# Substitutions in a minibinder against a Rieske domain

The target is a Rieske domain-containing protein from Acidobacteriota, and the sequence used may represent just one domain of it.

Target sequence: MNNKQWIRVTAMQNIPLREGRSVNVAGREIAIFNLGDRVLAIDGRCPHQGGPLAEGIVTGSTVVCPLHAWKISLETGSITKPDENPACVATHRTRIESGIVLVEVPEASQEMEERPLSCREQNRARLSASPSSSPAL

Starting minibinder, 63 residues: PSYKLVYIYNGKLYPYKPGPYSHVEEYSADEITEDMAKRYWAAKRDIRKRLGTDNFQLLVVKV

Predicted complex (target, then binder):
């Protein structure tokens, strides 16, 4: 069972262009980035040593962790530098509704979930499940 | 490495530290070093304190 929920987190105007904002979404630290044409959301902590990704330099669709300059794709959650890095940052779907950013996160887990999807599995599922071209966007 | 930090606040551009700016050109991700990333974060904290808000855009620009 895929238990996801949409949570209203902040007005889009509260995230300056090419900046990140750390938000707590249902107990989860999420970094949200305003890229102008879209808002992207990832888990807020770098998988290396927990650097706060919302505080990193954003260029293109990449954020650079402020601790050790790991480069993370905001689109895929992949580590683009260092090369061939198996680490991953979970991504989250976003939506804008009347100027408010909504973020999709897992619901509070039922205690019986046998194996939650890994970061890579979740991110792959997002990519393969691209929205149909005509739903109300 | 030759770079400066500037911030945009209320539609105006300010140097984080005094100095002339002749051209604004942004770095690609691969050009950003650990030193730049750390100084960027430190500057964000300082500007946030000065302004009392994080409603500003901080940029790393080539010099």
């Amino acid at each position: 069972m895929n238990n996801k929920q949409w949570i209203r987190v902040t007005a889009m105007q509260n995230i300056p262009l090419r900046e990140g904002r750390s938000v707590n979404v249902a107990g989860r630290e999420i970094a949200i980035f305003n890229l102008g044409d879209r808002v992207l959301a990832i888990d807020g902590r770098c998988p290396h040593q927990g650097g706060p990704l919302a505080e990193g330099i954003v260029t293109g669709s990449t954020v650079v962790c402020p601790l050790h300059a790991w480069k993370i794709s905001l689109e895929t959650g992949s580590i683009t530098k260092p090369d061939e890095n198996p680490a991953c940052v979970a991504t989250h779907r976003t939506r804008i509704e009347s100027g408010i950013v909504l973020v999709e996160v897992p619901e509070a887990s039922q205690e019986m979930e046998e194996r939650p999807l890994s970061c890579r599995e979740q991110n792959r599922a997002r990519l393969s499940a691209s929205p149909s071209s005509s739903p109300a966007l | 490495p030759s770079y400066k930090l500037v911030y945009i606040y209320n539609g105006k551009l300010y140097p984080y530290k005094p100095g002339p700016y002749s051209h604004v050109e942004e770095y690609s991700a691969d050009e950003i070093t650990e030193d730049m990333a750390k100084r960027y974060w430190a500057a964000k904290r300082d500007i946030r304190k000065r302004l009392g808000t994080d409603n500003f855009q901080l940029l790393v620009v080539k010099v």

The site has a charged side and a largely nonpolar side. Target Arg18, Glu19, Arg21 and Glu55 supply the charges, while target Pro52, Ile57, Val64, Pro66 and Leu67 offer hydrophobic surface. The starting binder lays its first helix across both, with its loops and third strand adding further contacts.

All structures and binding outcomes here come from computational prediction, and none has been measured experimentally. Each variant is made from the current lead, the best design so far, and compared with it. Residues belong to the binder unless identified as the target's.

## Variant 1

The substitution p.Tyr27Phe is predicted to stabilize the complex. This loop residue hydrogen-bonds to target Thr59 through the backbone, so the bond survives removal of the ring's hydroxyl. Elsewhere, Ile32 comes to rest against target Thr59. A small adjustment in how the loop sits may explain the gain. The variant becomes the current lead.

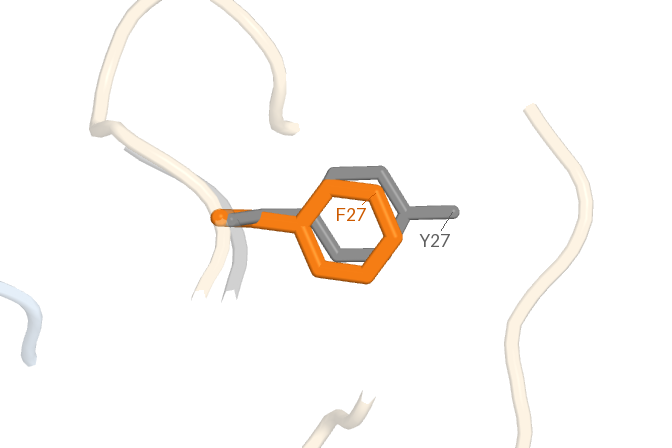
Close-up of p.Tyr27Phe, with the old side chain gray and the new one orange; target residues, blue in these views, are here too distant to be drawn. These views use one predicted model apiece and draw its polar contacts as dashes; a bond that most other predictions lack is treated as absent in the text.

## Variant 2

With p.Asp35Glu + p.Asp46Glu + p.Leu59Ile, predicted binding is essentially unchanged. Positions 35 and 46 lie in the helix and position 59 in the third strand, and none engages the target consistently before or after. The exchanges also preserve charge or hydrophobicity, which probably helps make them neutral. They are not carried forward.

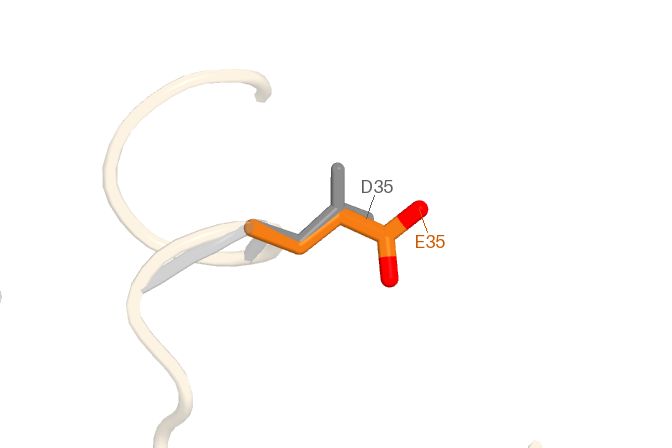
Close-up of p.Asp35Glu, with no target residue near enough to draw.

## Variant 3

Predicted affinity falls sharply with p.Lys44Glu. From the helix, Lys44 forms salt bridges with target Glu19 and Glu55 and a hydrogen bond to the backbone of target Ala54. Glutamate gives these up and places a negative charge beside both acids. The bridge from Arg48 to target Glu55 also disappears, as does the packing of Glu26 against target Arg18. Turning attraction into repulsion is the likely cause, and the current lead keeps its lysine.

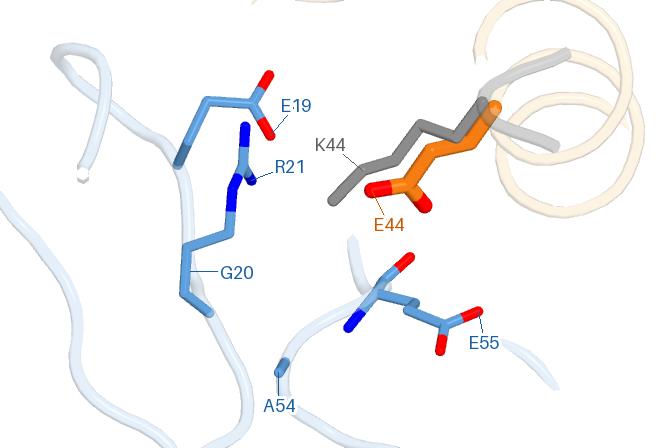
The p.Lys44Glu substitution beside target Glu19, Arg21, Ala54 and Glu55.

## Variant 4

The combination p.Ala29Gln + p.Ala37Phe + p.Trp41His + p.Lys44Asn is predicted to destabilize the complex severely. In the current lead, loop residue Ala29 touches target Thr62, while in the helix Ala37 meets target Pro66 and Trp41 covers target Pro52, Glu55, Pro66 and Leu67. The variant cannot be placed reliably, so its contacts are unknown. Crowding at 37, a smaller ring at 41 and the missing charge at 44 could all contribute.

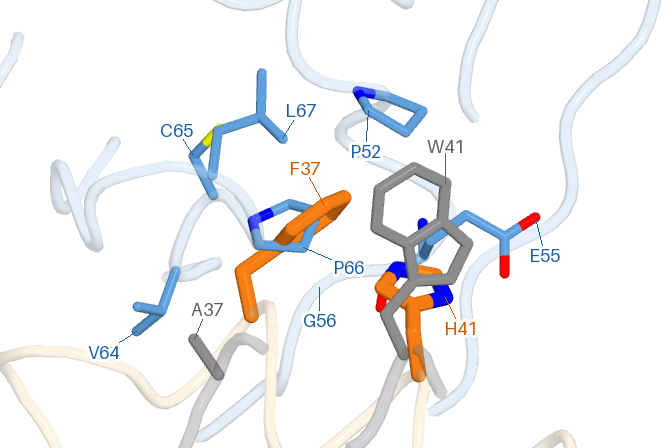
The p.Ala37Phe + p.Trp41His substitutions, overlaid on the earlier pose, near target Pro52, Glu55, Pro66 and Leu67.

## Variant 5

For p.Glu26Tyr + p.Phe27Glu + p.Trp41Val + p.Arg48Asn, the predicted effect is strongly negative. The set removes the charges that pair Glu26 with target Arg18 and Arg48 with target Glu55. It also replaces the broad ring at 41 with a small, branched side chain less suited to a helix. No dependable binding geometry emerges, and the damage cannot be assigned to any one substitution.

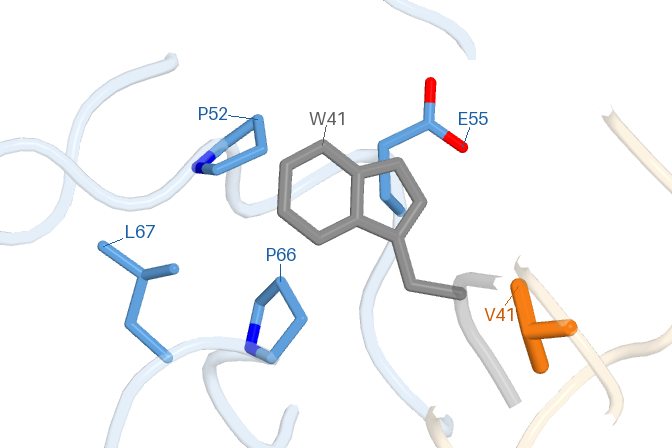
The p.Trp41Val substitution, overlaid on the earlier pose, with target Pro52, Glu55, Pro66 and Leu67.

## Variant 6

A binder carrying p.Glu34Phe + p.Lys44Tyr + p.Asp54Phe + p.Asn55Gln is predicted to bind far more weakly. In the current lead, Glu34 lies against target His68, loop residue Asp54 forms a salt bridge with target Arg21, and Asn55 only grazes the surface. Aromatic rings at 44 and 54 cannot replace salt bridges, which is a plausible explanation, although the variant's position is too uncertain to reveal new contacts.

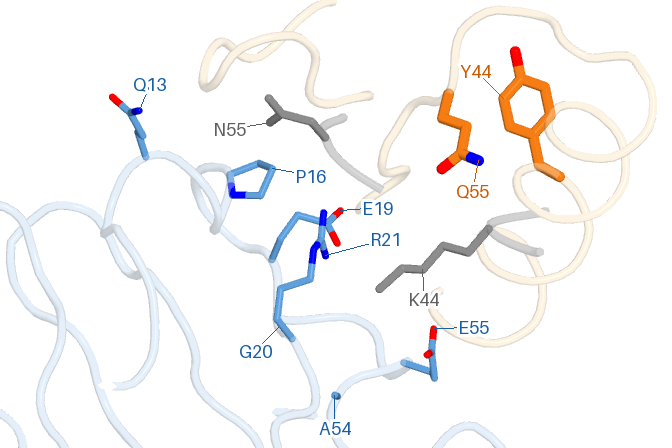
The p.Lys44Tyr + p.Asn55Gln substitutions, overlaid on the earlier pose, near target Gln13, Pro16, Glu19, Arg21 and Glu55.

## Variant 7

With p.Leu13Ala + p.His23Ser + p.Trp41Tyr, predicted affinity rises. Position 13 in the second strand and position 23 in a loop have no lasting contact with the target. Tyr41 still covers target Pro52, Glu55 and Pro66, as suits a flat ring facing prolines, but no longer reaches target Leu67. Meanwhile Glu26 gains hydrogen bonds to target Thr59 and the backbone of target Gly60, and Lys44 loses its bridge to target Glu55. The source of the benefit is unresolved, and all three substitutions enter the current lead.

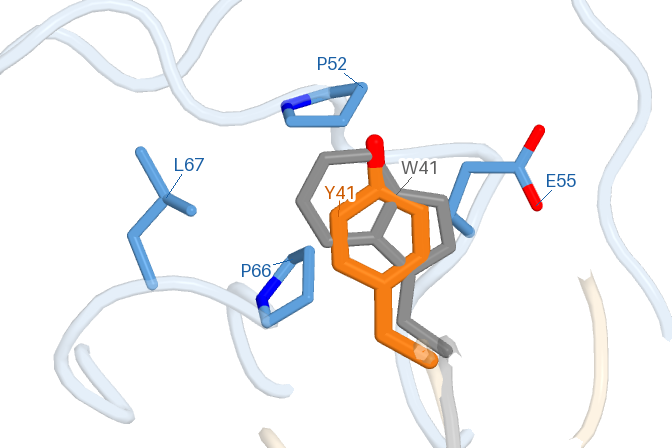
The p.Trp41Tyr substitution among target Pro52, Glu55, Pro66 and Leu67.

## Variant 8

The predicted effect of p.Ser2Gly is negative. Neither residue at this loop position near the N terminus holds on to the target. Elsewhere, Glu26 loses its recently gained contacts with target Thr59 and Gly60, but the contacts do not explain how a change at position 2 would cause that. The current lead stands.

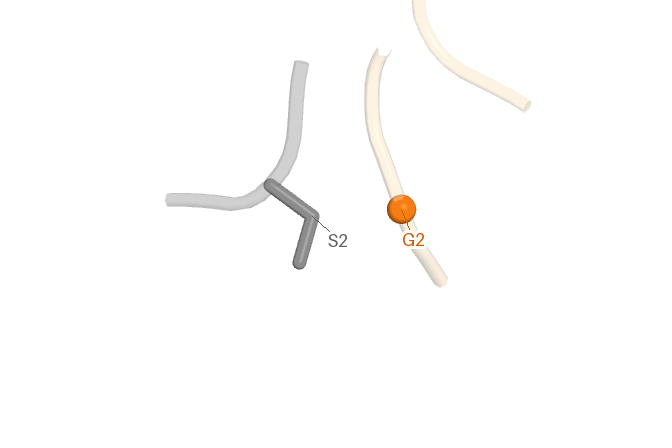
Close-up of p.Ser2Gly, with the old binder overlaid on the new pose and no target residue in drawing range.

## Variant 9

After p.Ile32Asn + p.Glu34Ser + p.Gln57Leu, predicted binding is much weaker. Loop residue Ile32 normally nestles against target Ile57, Thr59 and Val64 and makes a backbone hydrogen bond to target Lys71. In the third strand, Gln57 hydrogen-bonds to the backbone of target Leu17. The variant has no trustworthy placement. It may suffer from making a hydrophobic contact polar, from removing the glutamine amide, or from shortening the side chain beside target His68.

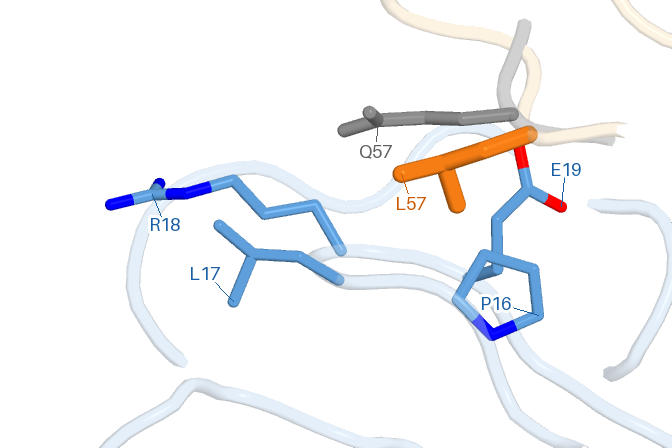
The p.Gln57Leu substitution, overlaid on the earlier pose, beside target Pro16, Leu17, Arg18 and Glu19.

## Variant 10

Together, p.Lys38Pro + p.Tyr40Lys + p.Tyr41Trp + p.Asp54Ser are predicted to destabilize the complex greatly, leaving the binder's position unresolved. Lys38 has little contact with the target, but proline there could disrupt the helix. The set also removes Tyr40, which hydrogen-bonds to target Glu19 and lies over target Gly56 and Ile57, and the charge that pairs Asp54 with target Arg21. Tryptophan at 41 is the least likely culprit, since earlier leads accommodate it.

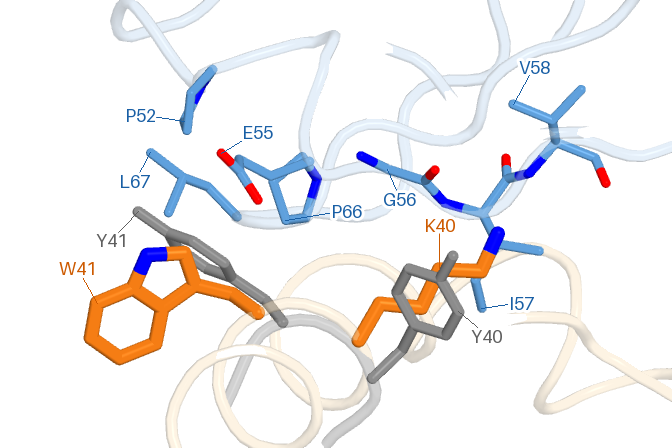
The p.Tyr40Lys + p.Tyr41Trp substitutions, overlaid on the earlier pose, near target Pro52, Glu55, Gly56, Ile57 and Pro66.

## Variant 11

A binder with p.Ser2Gly + p.Val24Leu + p.Glu26Thr + p.Lys49Arg is predicted to bind more tightly. Loop positions 2 and 24 and helix position 49 make no persistent target contact. Glu26 gives up its salt bridge with target Arg18 and its hydrogen bonds to target Thr59 and Gly60, while Thr26 merely brushes that arginine.

The contacts do not account for the gain. Note that Gly2, unfavorable alone, appears here in a favorable set, so its cost is either outweighed or dependent on context. All four substitutions pass into the current lead.

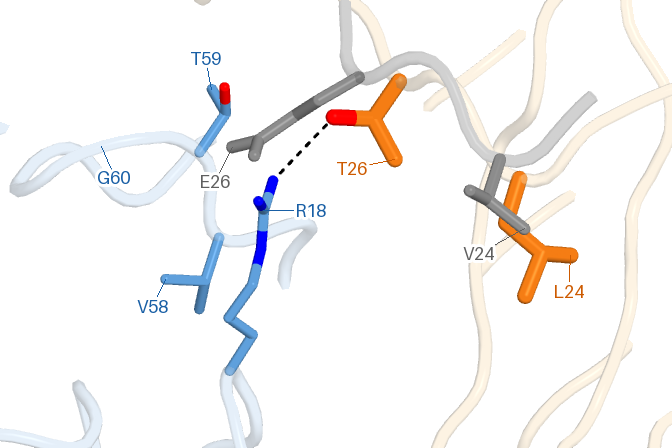
The p.Val24Leu + p.Glu26Thr substitutions with target Arg18, Val58, Thr59 and Gly60.

## Variant 12

With p.Ala29Asp + p.Lys44Tyr + p.Gln57Lys, predicted affinity falls. Asp29 gains a salt bridge and a backbone hydrogen bond to target Lys71. However, Tyr44 leans on target Arg21 and Glu55 without lysine's bonds to target Glu19 and Ala54, and Lys57 lacks the hydrogen bond to target Leu17. The bonds from Phe27 to target Thr59 and from Tyr40 to target Glu19 also vanish. These losses appear to outweigh the new ion pair.

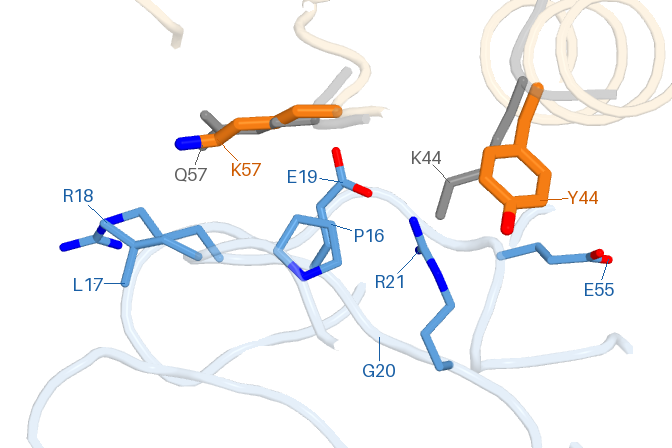
The p.Lys44Tyr + p.Gln57Lys substitutions near target Pro16, Leu17, Glu19, Arg21 and Glu55.

## Variant 13

The substitution p.Phe56Pro makes predicted binding weaker. Phe56 only skims target Pro16, Glu19 and Arg21, and proline retains just a faint contact with that glutamate. Nearby, Asp54 loses its packing and salt bridge with target Arg21. Proline restricts the backbone and may reshape this loop, so a residue with little contact of its own could matter by positioning a neighbor.

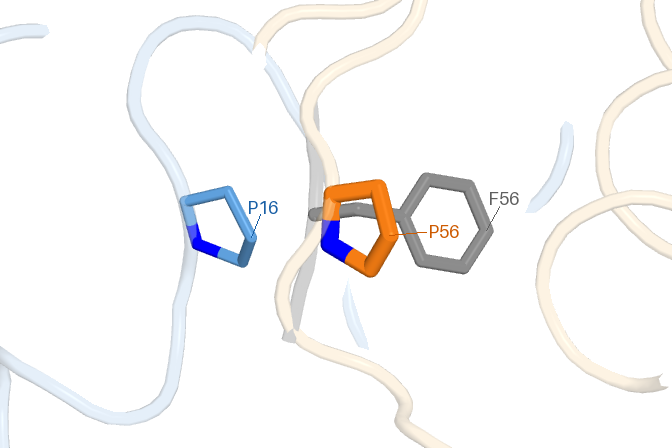
The p.Phe56Pro substitution next to target Pro16.

## Variant 14

For p.Lys38Gly, the predicted effect is large and negative. Lys38 makes only glancing contact with target Pro66 and Leu67, yet the glycine variant cannot be positioned with confidence. Lost contact seems insufficient to explain this. Glycine favors a flexible backbone and may loosen the helix that presents Ala37, Tyr40 and Tyr41, a reading consistent with the proline in variant 10.

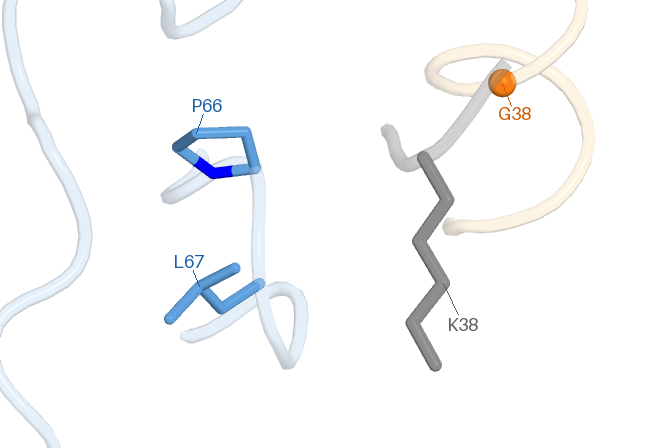
The p.Lys38Gly substitution beside target Pro66 and Leu67.

## Variant 15

Introducing p.Tyr41Arg + p.Gln57Asn + p.Leu58Lys makes predicted affinity fall steeply. Arg41 keeps tyrosine's packing partners and adds a salt bridge with target Glu55. The third strand, however, loses its hydrogen bonds to target Leu17 and Glu19, and the binder shifts. Asp54 parts from target Arg21, while Tyr16 moves against target Pro16 and Glu19. Disruption of the strand's attachment plausibly dominates, although no substitution is isolated.

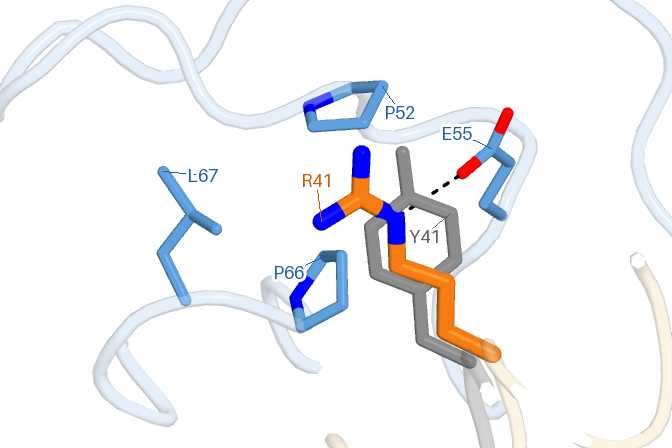
The p.Tyr41Arg substitution with target Pro52, Glu55, Pro66 and Leu67.

## Variant 16

The set p.Phe27Trp + p.Glu34Tyr + p.Lys44Arg + p.Phe56Tyr is predicted to destabilize the complex. Trp27 keeps the backbone bond to target Thr59, and Tyr34 spreads from target His68 onto target Ala69. Arg44 bridges both target Glu19 and Glu55, and Tyr56 gains a backbone hydrogen bond to target Arg21. Against this, Ala37 leaves target Pro66 and Tyr40 loses its bond to target Glu19. The larger side chains may disturb the seating of the helix despite the contacts they add.

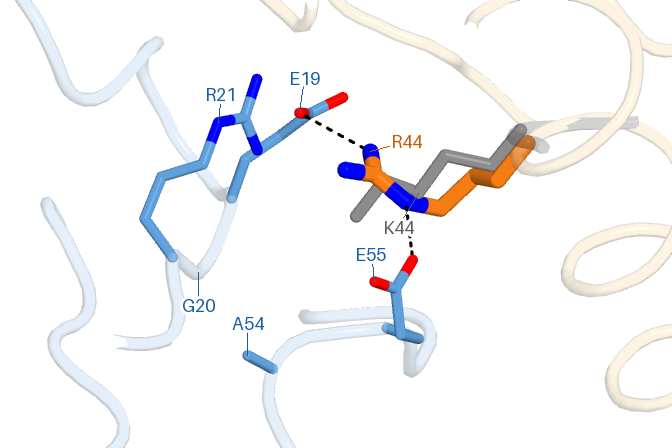
The p.Lys44Arg substitution among target Glu19, Arg21, Ala54 and Glu55.

## Variant 17

With p.Phe27Tyr + p.Ala29Asp + p.Tyr40Trp + p.Asn55Lys, the design is predicted to bind much more weakly. Trp40 still touches target Ile57 but loses target Gly56 and, lacking tyrosine's hydroxyl, makes no bond to target Glu19. Positions 27 and 32 lose their backbone bonds to target Thr59 and Lys71, position 29 leaves target Thr62, and Val60 separates from target Ile57. A new hydrogen bond from Lys55 to target Asn14 apparently cannot offset such widespread loosening.

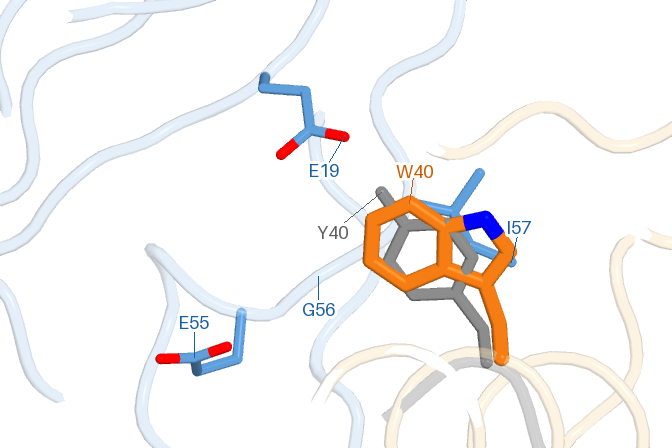
The p.Tyr40Trp substitution near target Glu19, Glu55, Gly56 and Ile57.

## Variant 18

The combination p.Lys4Gln + p.Pro18Glu + p.Tyr21Pro + p.Gln57Glu leaves predicted affinity about level. The first three positions have no regular partner on the target. Glu57 trades the hydrogen bond to the backbone of target Leu17 for packing on that residue and a salt bridge with target Arg18, while Lys44 loses its bond to target Ala54. Gains and losses may cancel, and the current lead is retained.

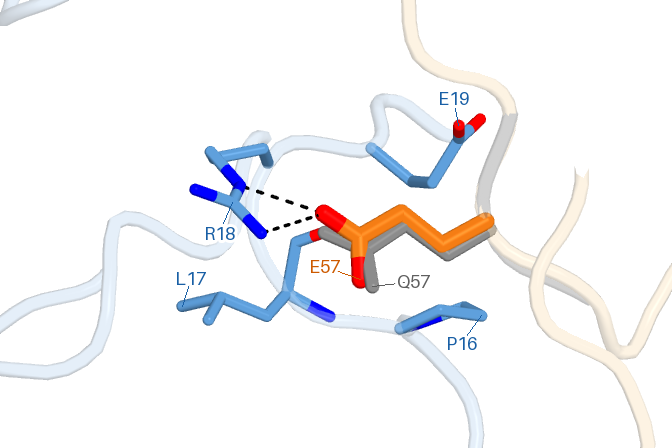
The p.Gln57Glu substitution beside target Pro16, Leu17, Arg18 and Glu19.

## Variant 19

On its own, p.Tyr41Trp has a roughly neutral predicted effect. Both rings cover target Pro52, Glu55 and Pro66, and tryptophan's extra reach to target Leu67 brings no evident benefit. This cautions against crediting tyrosine alone for the gain in variant 7, although the surrounding sequence has since changed. Tyr41 stays.

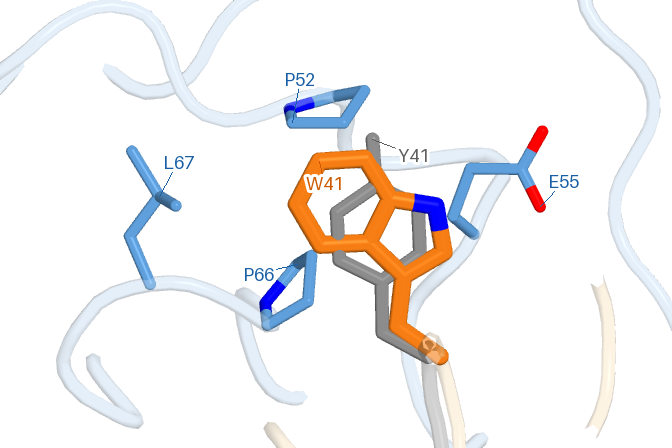
The p.Tyr41Trp substitution with target Pro52, Glu55, Pro66 and Leu67.

## The resulting design

The best design overall is variant 11, which also inherits the substitutions of variants 1 and 7. Its predicted binding is far stronger than that of the starting binder, and its interface is modelled with confidence.

Final sequence: PGYKLVYIYNGKAYPYKPGPYSSLETFSADEITEDMAKRYYAAKRDIRRRLGTDNFQLLVVKV

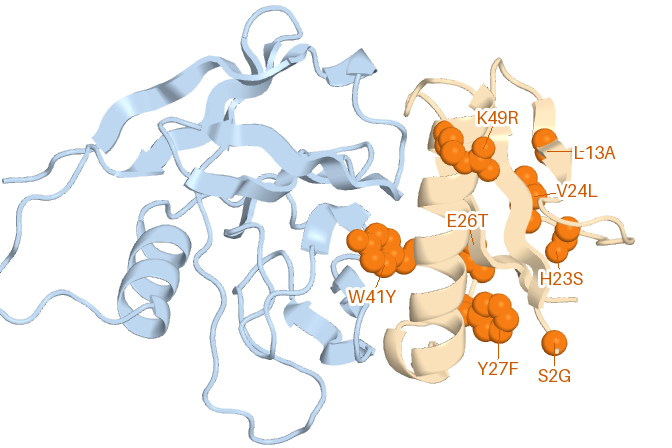
The whole final complex, with the target pale blue, the binder pale orange and side chains that differ from the start shown as orange spheres.

## What this target wants from a binder

The predictions favor an intact helix carrying a small Ala37 against target Pro66 and either tyrosine or tryptophan at 41 over target Pro52 and Pro66. They also favor Tyr40, which combines packing on target Ile57 with a hydrogen bond to target Glu19, and positive charges at 44 and 48 facing target Glu19 and Glu55.

Around the helix, the favored designs keep hydrophobic Ile32 and Val60 on target Ile57 and acidic Asp54 beside target Arg21. Glutamine at 57 bonds to the backbone of target Leu17, though glutamate appears tolerated. Backbone hydrogen bonds tie positions 27, 32 and 58 to target Thr59, Lys71 and Glu19, respectively. Many of these preferences are inferred from contacts and combined substitutions, so they remain tentative.

Single substitutions give the clearest warnings at the interface: the predictions disfavor a negative charge at 44, glycine at 38 and proline at 56. They also argue against adding bulk or new salt bridges at the expense of existing hydrogen bonds.